Biochemist: The target is a PaaX-like C-terminal domain-containing protein from Nocardioidaceae, and the binder is a nanobody, numbered sequentially along its chain.

The target sequence is: MTWNQTHERYRLLNEAEAELRSGVARRLPWSPAHAEAFGTPERLAQALRHRWRIRFQAQLDPTLSQEEYEATFADLLADLAPLMGRIGTHEFREELADASA

The starting design is: DVQLVESGGGLVQPGGSLRLSCAASGFIFRVYALGWFRQAPGKEREFIGAINRNGDETYYADSEQGRFTISRDNSKNTLYLQMNSLRPEDTAVYYCAKLSGNFLLDTSVEDARYWGQGTLVTVSS

Here is the predicted structure of the unmutated complex.
């Protein structure tokens, strides 16, 4: 509810993305702060998927030209790709595929 | 390639006003939230505020309390920061940044992945 809680939640999500992008173990970070904010590693993964769903929805504006839409979609996918090995589920991949239509 | 070029910085007296601009290229400007940050000498970069892609919602760090106004012109691919009632502690290099998503939901200081080169603002007598 406070600015501190909101910023801490976003900080933890950003940290998780950075860890997944590192190319080493590509594991979700899990500390007492993560447990307090998310409860379980699966809920952290769900929060990351939700964050990306919102990003796609917000940036894939129906008023874009076809060329602009495809370019924006490609940028989002390229940015998401390093995370998909850990957070990608069948349902999530289908949801993103439907968004490209 | 993403490019963000800040301009409009300079020397201004305390109590003065200054308008910064950020010219953007290399991405579809109108679909991204944008933010302003600054870094004073010897300090960490700090968040000033953000604006959603349409320009109809803004969020400001508590420390700025109404002195600064963020706006954007999607037809010119340009982000603006209007600074009023400037104080010596506002002296800093000011940066604009491309953010992801809707700033209300997941945009934050830690989510800024692309930055401009900065423009120096000096507030002094």
């Amino acid at each position: 509810m406070t600015w501190n809680q909101t910023h801490e939640r976003y900080r933890l999500l950003n940290e998780a993305e950075a860890e997944l992008r590192s190319g080493v173990a590509r594991r979700l970070p899990w500390s007492p702060a993560h447990a307090e904010a998310f409860g379980t590693p699966e809920r952290l993964a769900q929060a990351l998927r939700h964050r990306w769903r919102i990003r796609f929805q917000a940036q894939l504006d129906p008023t874009l030209s076809q060329e602009e839409y495809e370019a924006t979609f490609a940028d989002l996918l390229a940015d998401l790709a390093p995370l998909m090995g850990r957070i990608g589920t069948h349902e999530f991949r289908e949801e993103l595929a439907d968004a490209s239509a | 390639d993403v490019q963000l070029v800040e301009s409009g910085g300079g020397l201004v007296q305390p109590g003065g006003s200054l308008r910064l601009s950020c010219a953007a290229s290399g991405f579809i400007f109108r679909v991204y939230a944008l933010g302003w940050f600054r870094q004073a000498p010897g300090k960490e970069r700090e968040f000033i505020g953000a604006i959603n892609r349409n320009g109809d919602e803004t969020y400001y760090a508590d420390s700025e309390q109404g002195r600064f106004t963020i706006s954007r012109d999607n037809s010119k691919n340009t982000l603006y920061l209007q600074m009023n009632s400037l104080r010596p502690e506002d002296t800093a290099v000011y940066y604009c940044a491309k953010l992801s998503g809707n700033f209300l939901l997941d945009t934050s200081v830690e989510d800024a992945r692309y930055w401009g080169q900065g423009t120096l603002v000096t507030v002094s007598s």

How does it sit on the target?

Structural biologist: It has no reliably predicted placement. All structures and binding outcomes here are computed, and none comes from an experiment.

Biochemist: What happens with Ile28 to Val, in the binder's CDR1?

Structural biologist: Ile28 has no contacts that can be assigned. The candidate ranks better and becomes the parent sequence, the one on which further changes are made. The binder now has a defined position, with Val28 against target Glu68. The shorter side chain may fit more easily beside that helix.

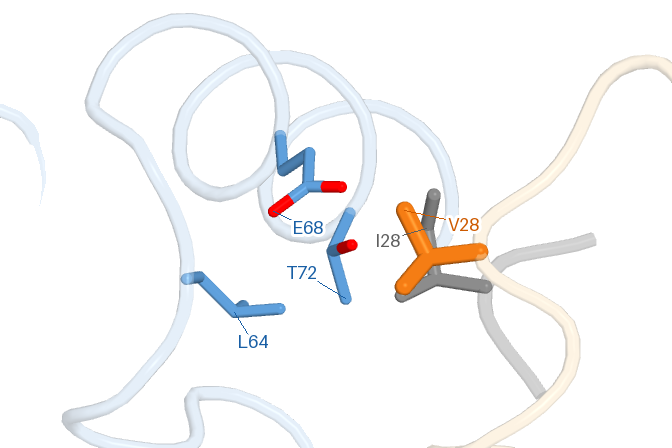
Ile28 to Val near target Leu64, Glu68 and Thr72, with the old side chain gray, the new one orange and target residues blue. In every panel, a dashed line is a polar contact in that particular model; a bond that most other predictions lack is treated as absent in the text.

Biochemist: And Val28 to His, together with Asn102 to Ser in CDR3?

Structural biologist: Val28 rests on target Glu68, while Asn102 grazes target Ala58 and Gln59. This candidate ranks far worse and has no dependable placement. Histidine may be too bulky, but either change could be responsible.

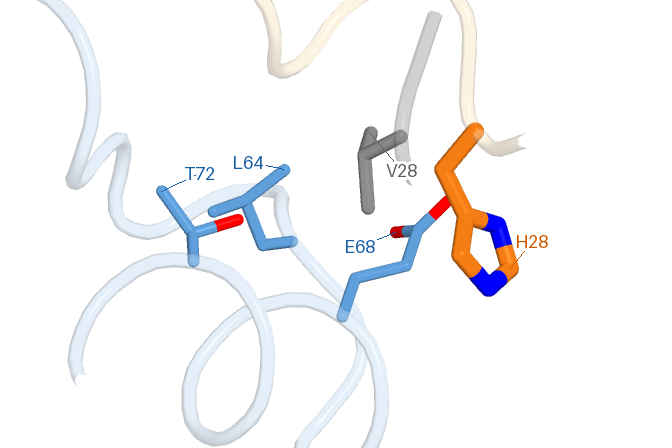
Val28 to His, beside target Leu64, Glu68 and Thr72.

Biochemist: What about Asn102 to Leu alone?

Structural biologist: Asn102 has only that light contact with target Ala58 and Gln59. The modelled interaction gets far weaker, and the binder's position becomes uncertain. Such slight contacts don't explain it; perhaps asparagine helps shape the loop.

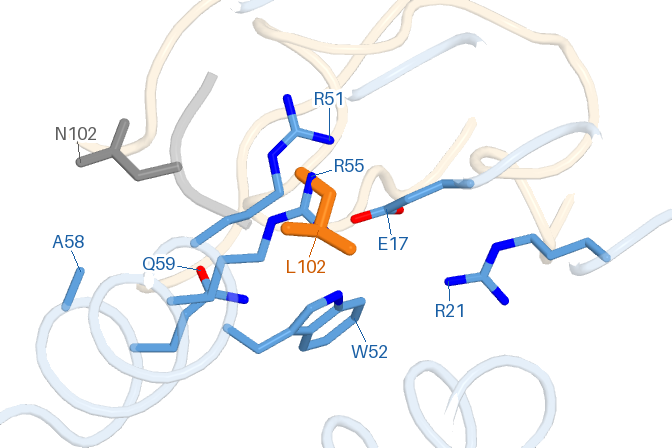
Asn102 to Leu, laid onto the parent's pose near target Arg55, Ala58 and Gln59.

Biochemist: How about Lys replacing Arg53 in CDR2, along with Asp106 to Gly in CDR3?

Structural biologist: Arg53 hydrogen-bonds to the backbone of target Ala58 and forms a salt bridge with target Asp61. Asp106 lies against target Tyr10 and pairs with target Arg51 and Arg55. The candidate ranks higher, so both changes enter the parent sequence. Lys53 keeps the hydrogen bond and salt bridge, whereas Gly106 only brushes the target. Binder Phe103 and Leu105 gain packing on target Tyr10 and His7, respectively. Glycine may let CDR3 settle differently, though its effect can't be separated from lysine's.

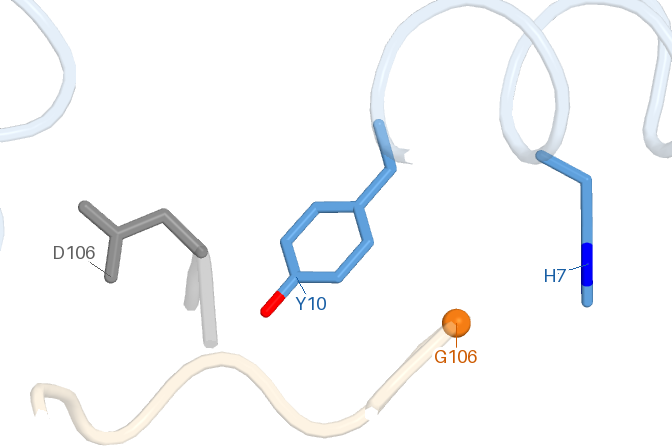
Asp106 to Gly near target His7 and Tyr10, with the earlier binder laid onto the candidate's pose.

Biochemist: What do Gly101 to Glu and Arg113 to His do in CDR3?

Structural biologist: Gly101 skims target Arg55 and Gln59. Arg113 forms salt bridges with target Glu17 and Asp79, close to the target's positive Arg21 and Arg55. The pair ranks far lower, leaving no trustworthy pose. There may be no room for glutamate at 101, but the changes are confounded.

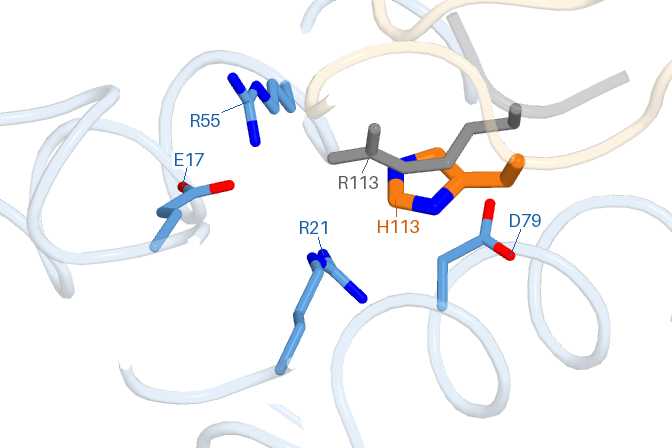
Arg113 to His among target Glu17, Arg21, Arg55 and Asp79.

Biochemist: And Ser100 to Arg, in the same loop?

Structural biologist: Ser100 hydrogen-bonds to target Arg55. The modelled interface improves, and Arg100 joins the parent sequence. It forms a salt bridge with target Asp79 and lies against target Arg21 despite their like charges. Binder Arg113 trades target Glu17 for Asp75 and is no longer close to the target's arginines. Better charge pairing with the aspartates is the likely benefit.

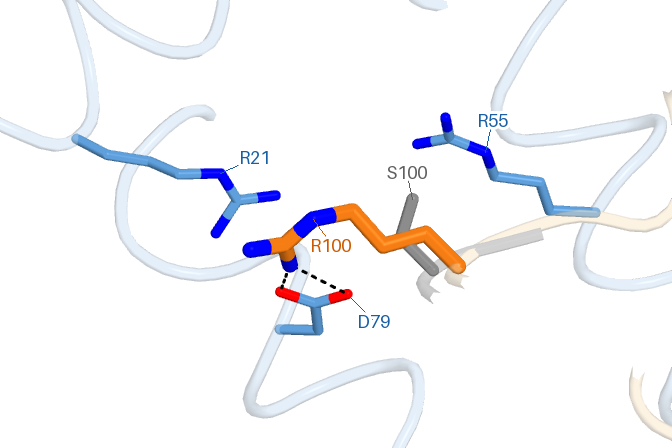
Ser100 to Arg, with target Arg21, Arg55 and Asp79.

Biochemist: How does Leu105 to Glu fare?

Structural biologist: Leu105, in CDR3, leans on target Trp3. The ranking hardly moves, so leucine stays. Glutamate still contacts Trp3 and adds packing and a hydrogen bond with target His7, possibly offsetting the cost of partly burying a charge.

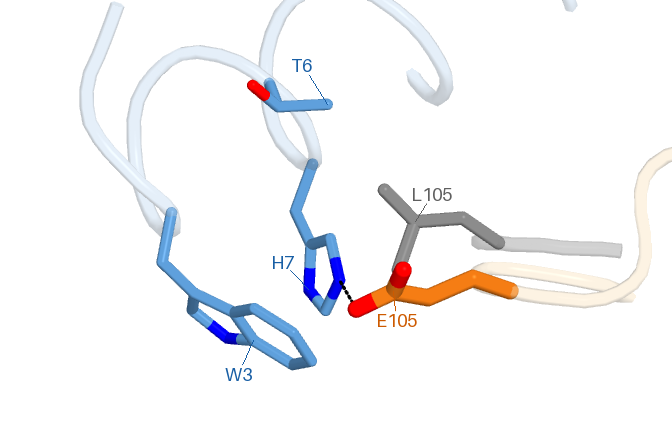
Leu105 to Glu beside target Trp3, Thr6 and His7.

Biochemist: What about Arg100 to His?

Structural biologist: Arg100 touches target Arg21 and pairs with target Asp79. With histidine, the modelled interface deteriorates sharply. His100 hydrogen-bonds to Asp79, but the salt bridge is gone, as is the one from binder Arg113 to target Asp75. A shorter, mostly neutral side chain seems a poor match for this acidic patch.

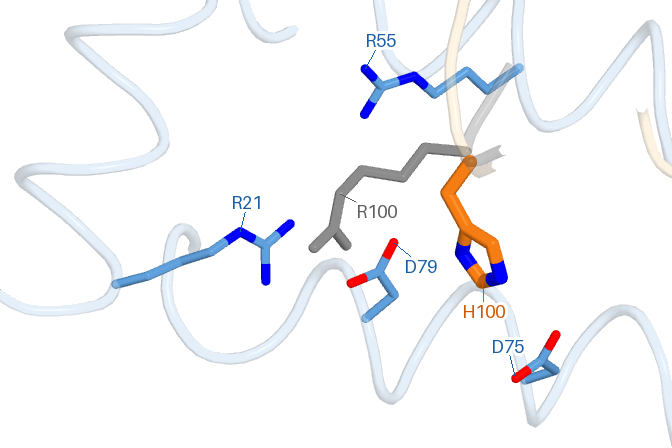
Arg100 to His near target Arg21, Arg55, Asp75 and Asp79.

Biochemist: And Leu105 to Ile?

Structural biologist: Leucine's partner is again target Trp3. This candidate ranks about the same and isn't carried forward. Isoleucine reaches both Trp3 and target His7, suggesting that various side chains can cover this surface.

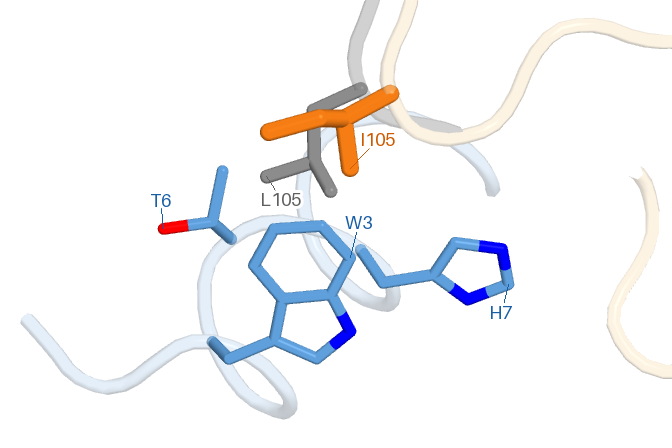
Leu105 to Ile, with target Trp3, Thr6 and His7.

Biochemist: Further along CDR3, what does Asp111 to Ser do?

Structural biologist: Asp111 hydrogen-bonds to target Tyr10 and Asn14 and rests against that tyrosine. The modelled interaction is essentially unchanged. Serine only grazes Asn14, but the backbone of binder Gly106 now bonds to it, and binder Leu105 meets Tyr10. Those contacts may compensate.

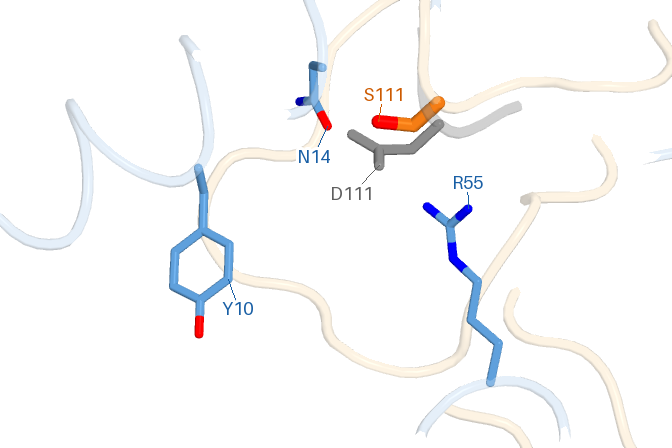
Asp111 to Ser near target Tyr10, Asn14 and Arg55.

Biochemist: Suppose Ser108 to Asp comes with Arg113 to His?

Structural biologist: Ser108 lightly touches target Asn14, and Arg113 pairs with target Asp75 and Asp79. The candidate ranks level with the parent sequence, which stands. Asp108 contacts target Tyr10 and forms salt bridges with target Arg51 and Arg55, while His113 hydrogen-bonds to Asp79. The new charge pairs may balance the lost ones, or neither change may matter much.

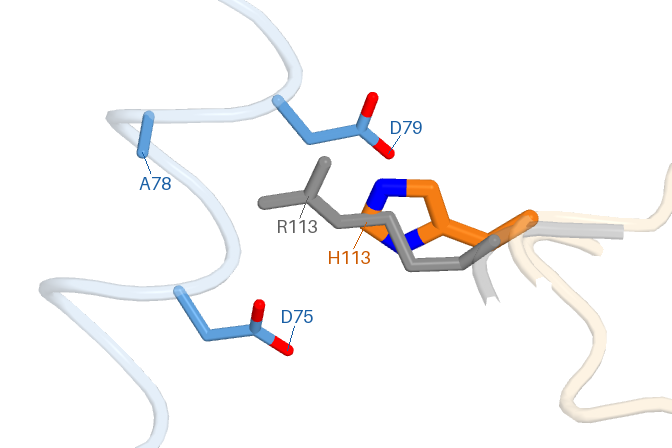
Arg113 to His beside target Asp75, Ala78 and Asp79.

Biochemist: What about Thr107 to Trp with Asp111 to Tyr?

Structural biologist: Thr107 just reaches target Tyr10, and Asp111 bonds to target Tyr10 and Asn14. Together the changes rank worse. Trp107 scarcely meets the target, although Tyr111 hydrogen-bonds to target Asn14, Glu17, Arg51 and Arg55. These contacts don't explain the decline; the large rings might strain CDR3.

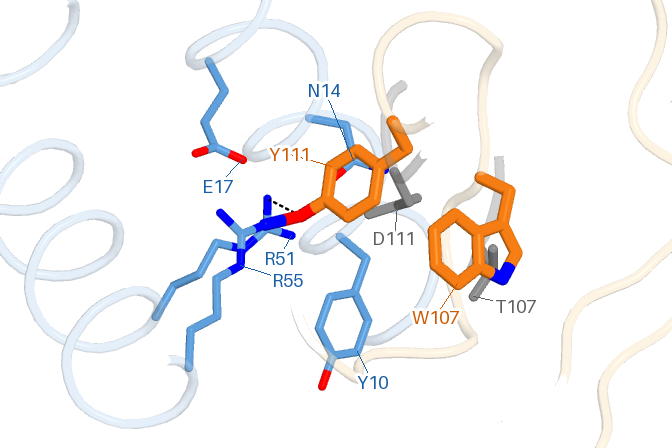
Asp111 to Tyr and Thr107 to Trp, with target Tyr10, Asn14, Glu17, Arg51 and Arg55.

Biochemist: And Arg113 to Tyr by itself?

Structural biologist: Arg113 has its salt bridges to target Asp75 and Asp79. The modelled interface holds steady, and arginine remains. Tyrosine hydrogen-bonds to Asp75 and lies against Asp79, so a charge at 113 appears dispensable while binder Arg100 is present.

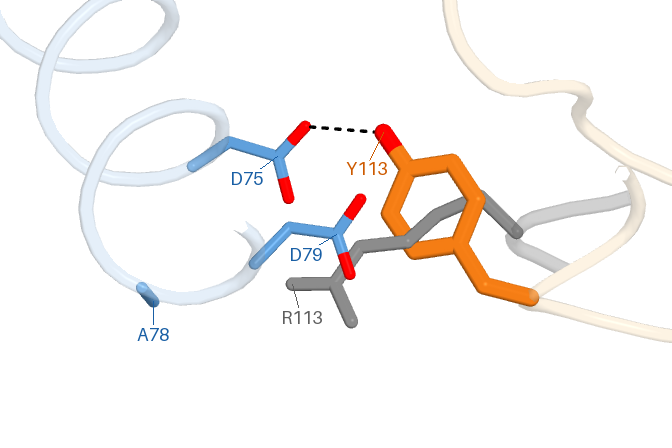
Arg113 to Tyr near target Asp75, Ala78 and Asp79.

Biochemist: How do Lys53 to Arg and Arg100 to Ser fare together?

Structural biologist: Lys53 bonds to the backbone of target Ala58, and Arg100 engages target Arg21 and Asp79. The modelled interaction gets much weaker. Arg53 keeps the backbone bond and pairs with target Asp61, but Ser100 makes only glancing contacts. Losing Arg100 is the likelier cause, since arginine outranks serine there as a single change.

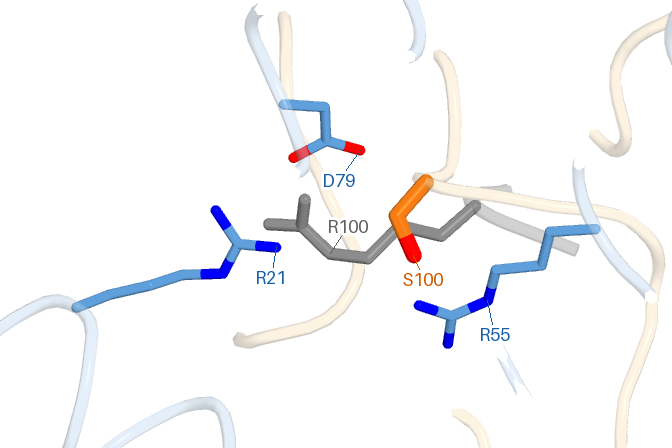
Arg100 to Ser, with target Arg21, Arg55 and Asp79.

Biochemist: What does Arg100 to Tyr give?

Structural biologist: It replaces the side chain spanning target Arg21 and Asp79, and the candidate ranks far lower. Tyrosine lies against target Trp52, Arg55 and Leu76 and hydrogen-bonds to Asp79. The binder shifts, however, losing the Lys53 bond to target Ala58 and the Phe103 contact with target Tyr10. Extra packing apparently can't replace the charge pair.

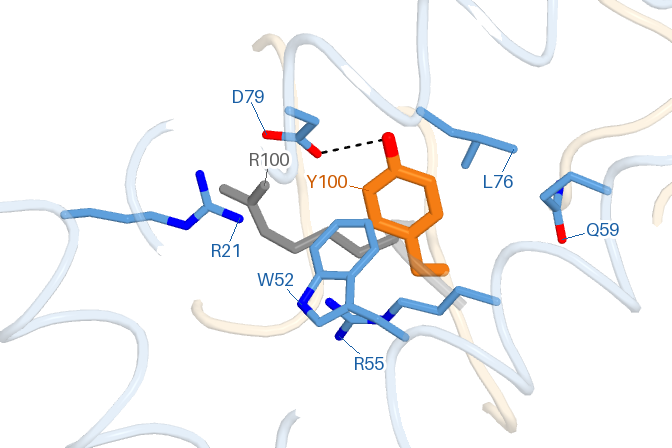
Arg100 to Tyr among target Trp52, Arg55, Leu76 and Asp79.

Biochemist: And Ser108 to Leu?

Structural biologist: Ser108 makes marginal contact with target Asn14. This one ranks worse. Leucine presses against target Arg11 and Asn14, polar surroundings that probably suit a hydrophobic side chain poorly.

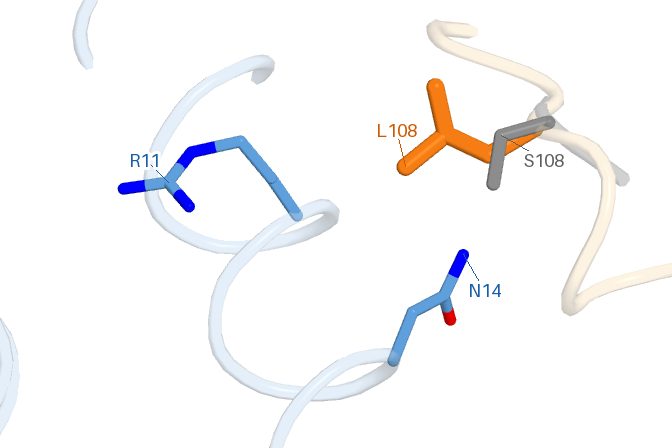
Ser108 to Leu beside target Arg11 and Asn14.

Biochemist: In CDR1, what about Tyr32 to Arg?

Structural biologist: Tyr32 sits against target Gln59 and Thr72 and hydrogen-bonds to target Asp75. The modelled interface deteriorates. Arginine bonds to Gln59 and forms a salt bridge with Asp75, but leaves Thr72. Binder Lys98 and Arg113 already pair with Asp75, so another positive charge may crowd it.

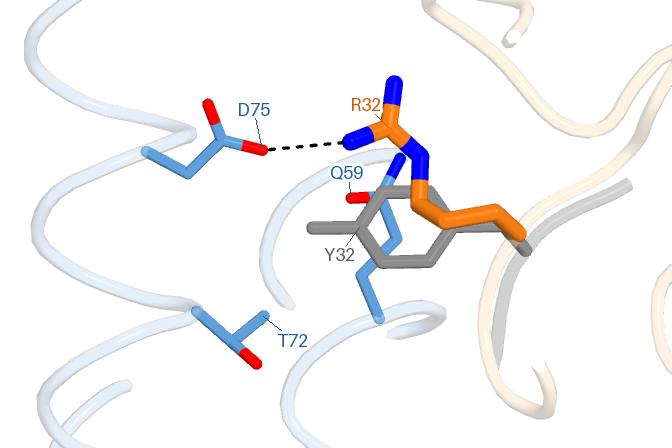
Tyr32 to Arg, with target Gln59, Thr72 and Asp75.

Biochemist: And Tyr32 to Glu?

Structural biologist: Starting from the same tyrosine contacts, the ranking stays about even, and tyrosine is retained. Glutamate keeps only the packing on target Gln59, while binder Tyr114 settles against target Asp75. The ring thus seems replaceable, which points toward charge as arginine's problem.

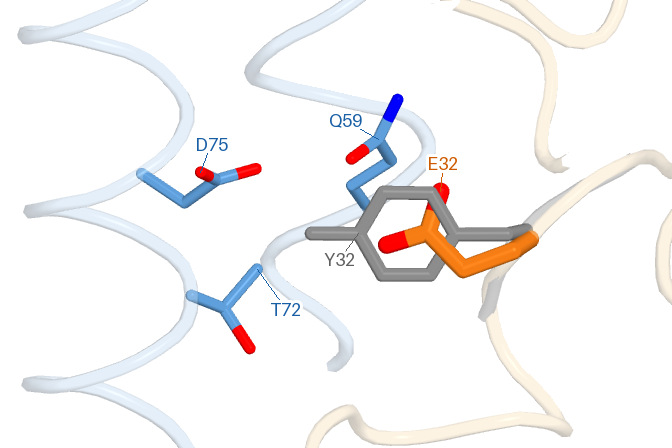
Tyr32 to Glu near target Gln59, Thr72 and Asp75.

Biochemist: What happens with Phe103 to Tyr in CDR3?

Structural biologist: Phe103 rests on target Tyr10. The modelled interaction is comparable, so the parent sequence stands. Tyrosine preserves the aromatic contact, and its hydroxyl appears to add little.

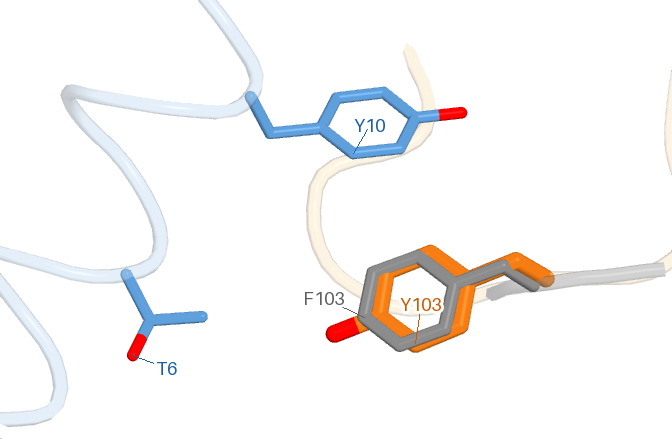
Phe103 to Tyr beside target Thr6 and Tyr10.

Biochemist: Which design comes out best overall?

Structural biologist: The one carrying Ile28 to Val, Arg53 to Lys, Ser100 to Arg and Asp106 to Gly. It ranks far better than the start and has a confidently predicted interface.

Its sequence is: DVQLVESGGGLVQPGGSLRLSCAASGFVFRVYALGWFRQAPGKEREFIGAINKNGDETYYADSEQGRFTISRDNSKNTLYLQMNSLRPEDTAVYYCAKLRGNFLLGTSVEDARYWGQGTLVTVSS

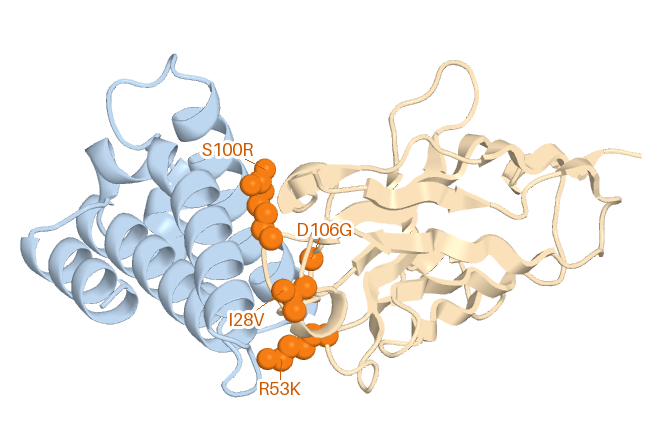
The whole final complex, with the target pale blue, the binder pale orange and side chains that differ from the start as orange spheres.

Biochemist: So what does this target want from a binder?

Structural biologist: The predictions favor positive side chains facing target Asp75 and Asp79. Arg100 matters most clearly, outranking serine, histidine and tyrosine. Binder Lys98, Arg113 and Tyr114 share that patch, though 113 also accepts tyrosine. Elsewhere in CDR3, an aromatic ring at 103 meets target Tyr10, and leucine, isoleucine or glutamate at 105 covers target Trp3. Position 111 takes aspartate or serine beside target Asn14.

In CDR1, the predictions favor compact Val28 against target Glu68, which also pairs with binder Arg30, while Val31 and Tyr32 cover target Gln59. Lys53 and Gly106 are supported only as a pair.

They argue against replacing Arg100, against leucine at 102 or 108, and against arginine at 32. Also disfavored are His28 with Ser102, Glu101 with His113, and Trp107 with Tyr111, although the individual effects within those pairs remain unresolved.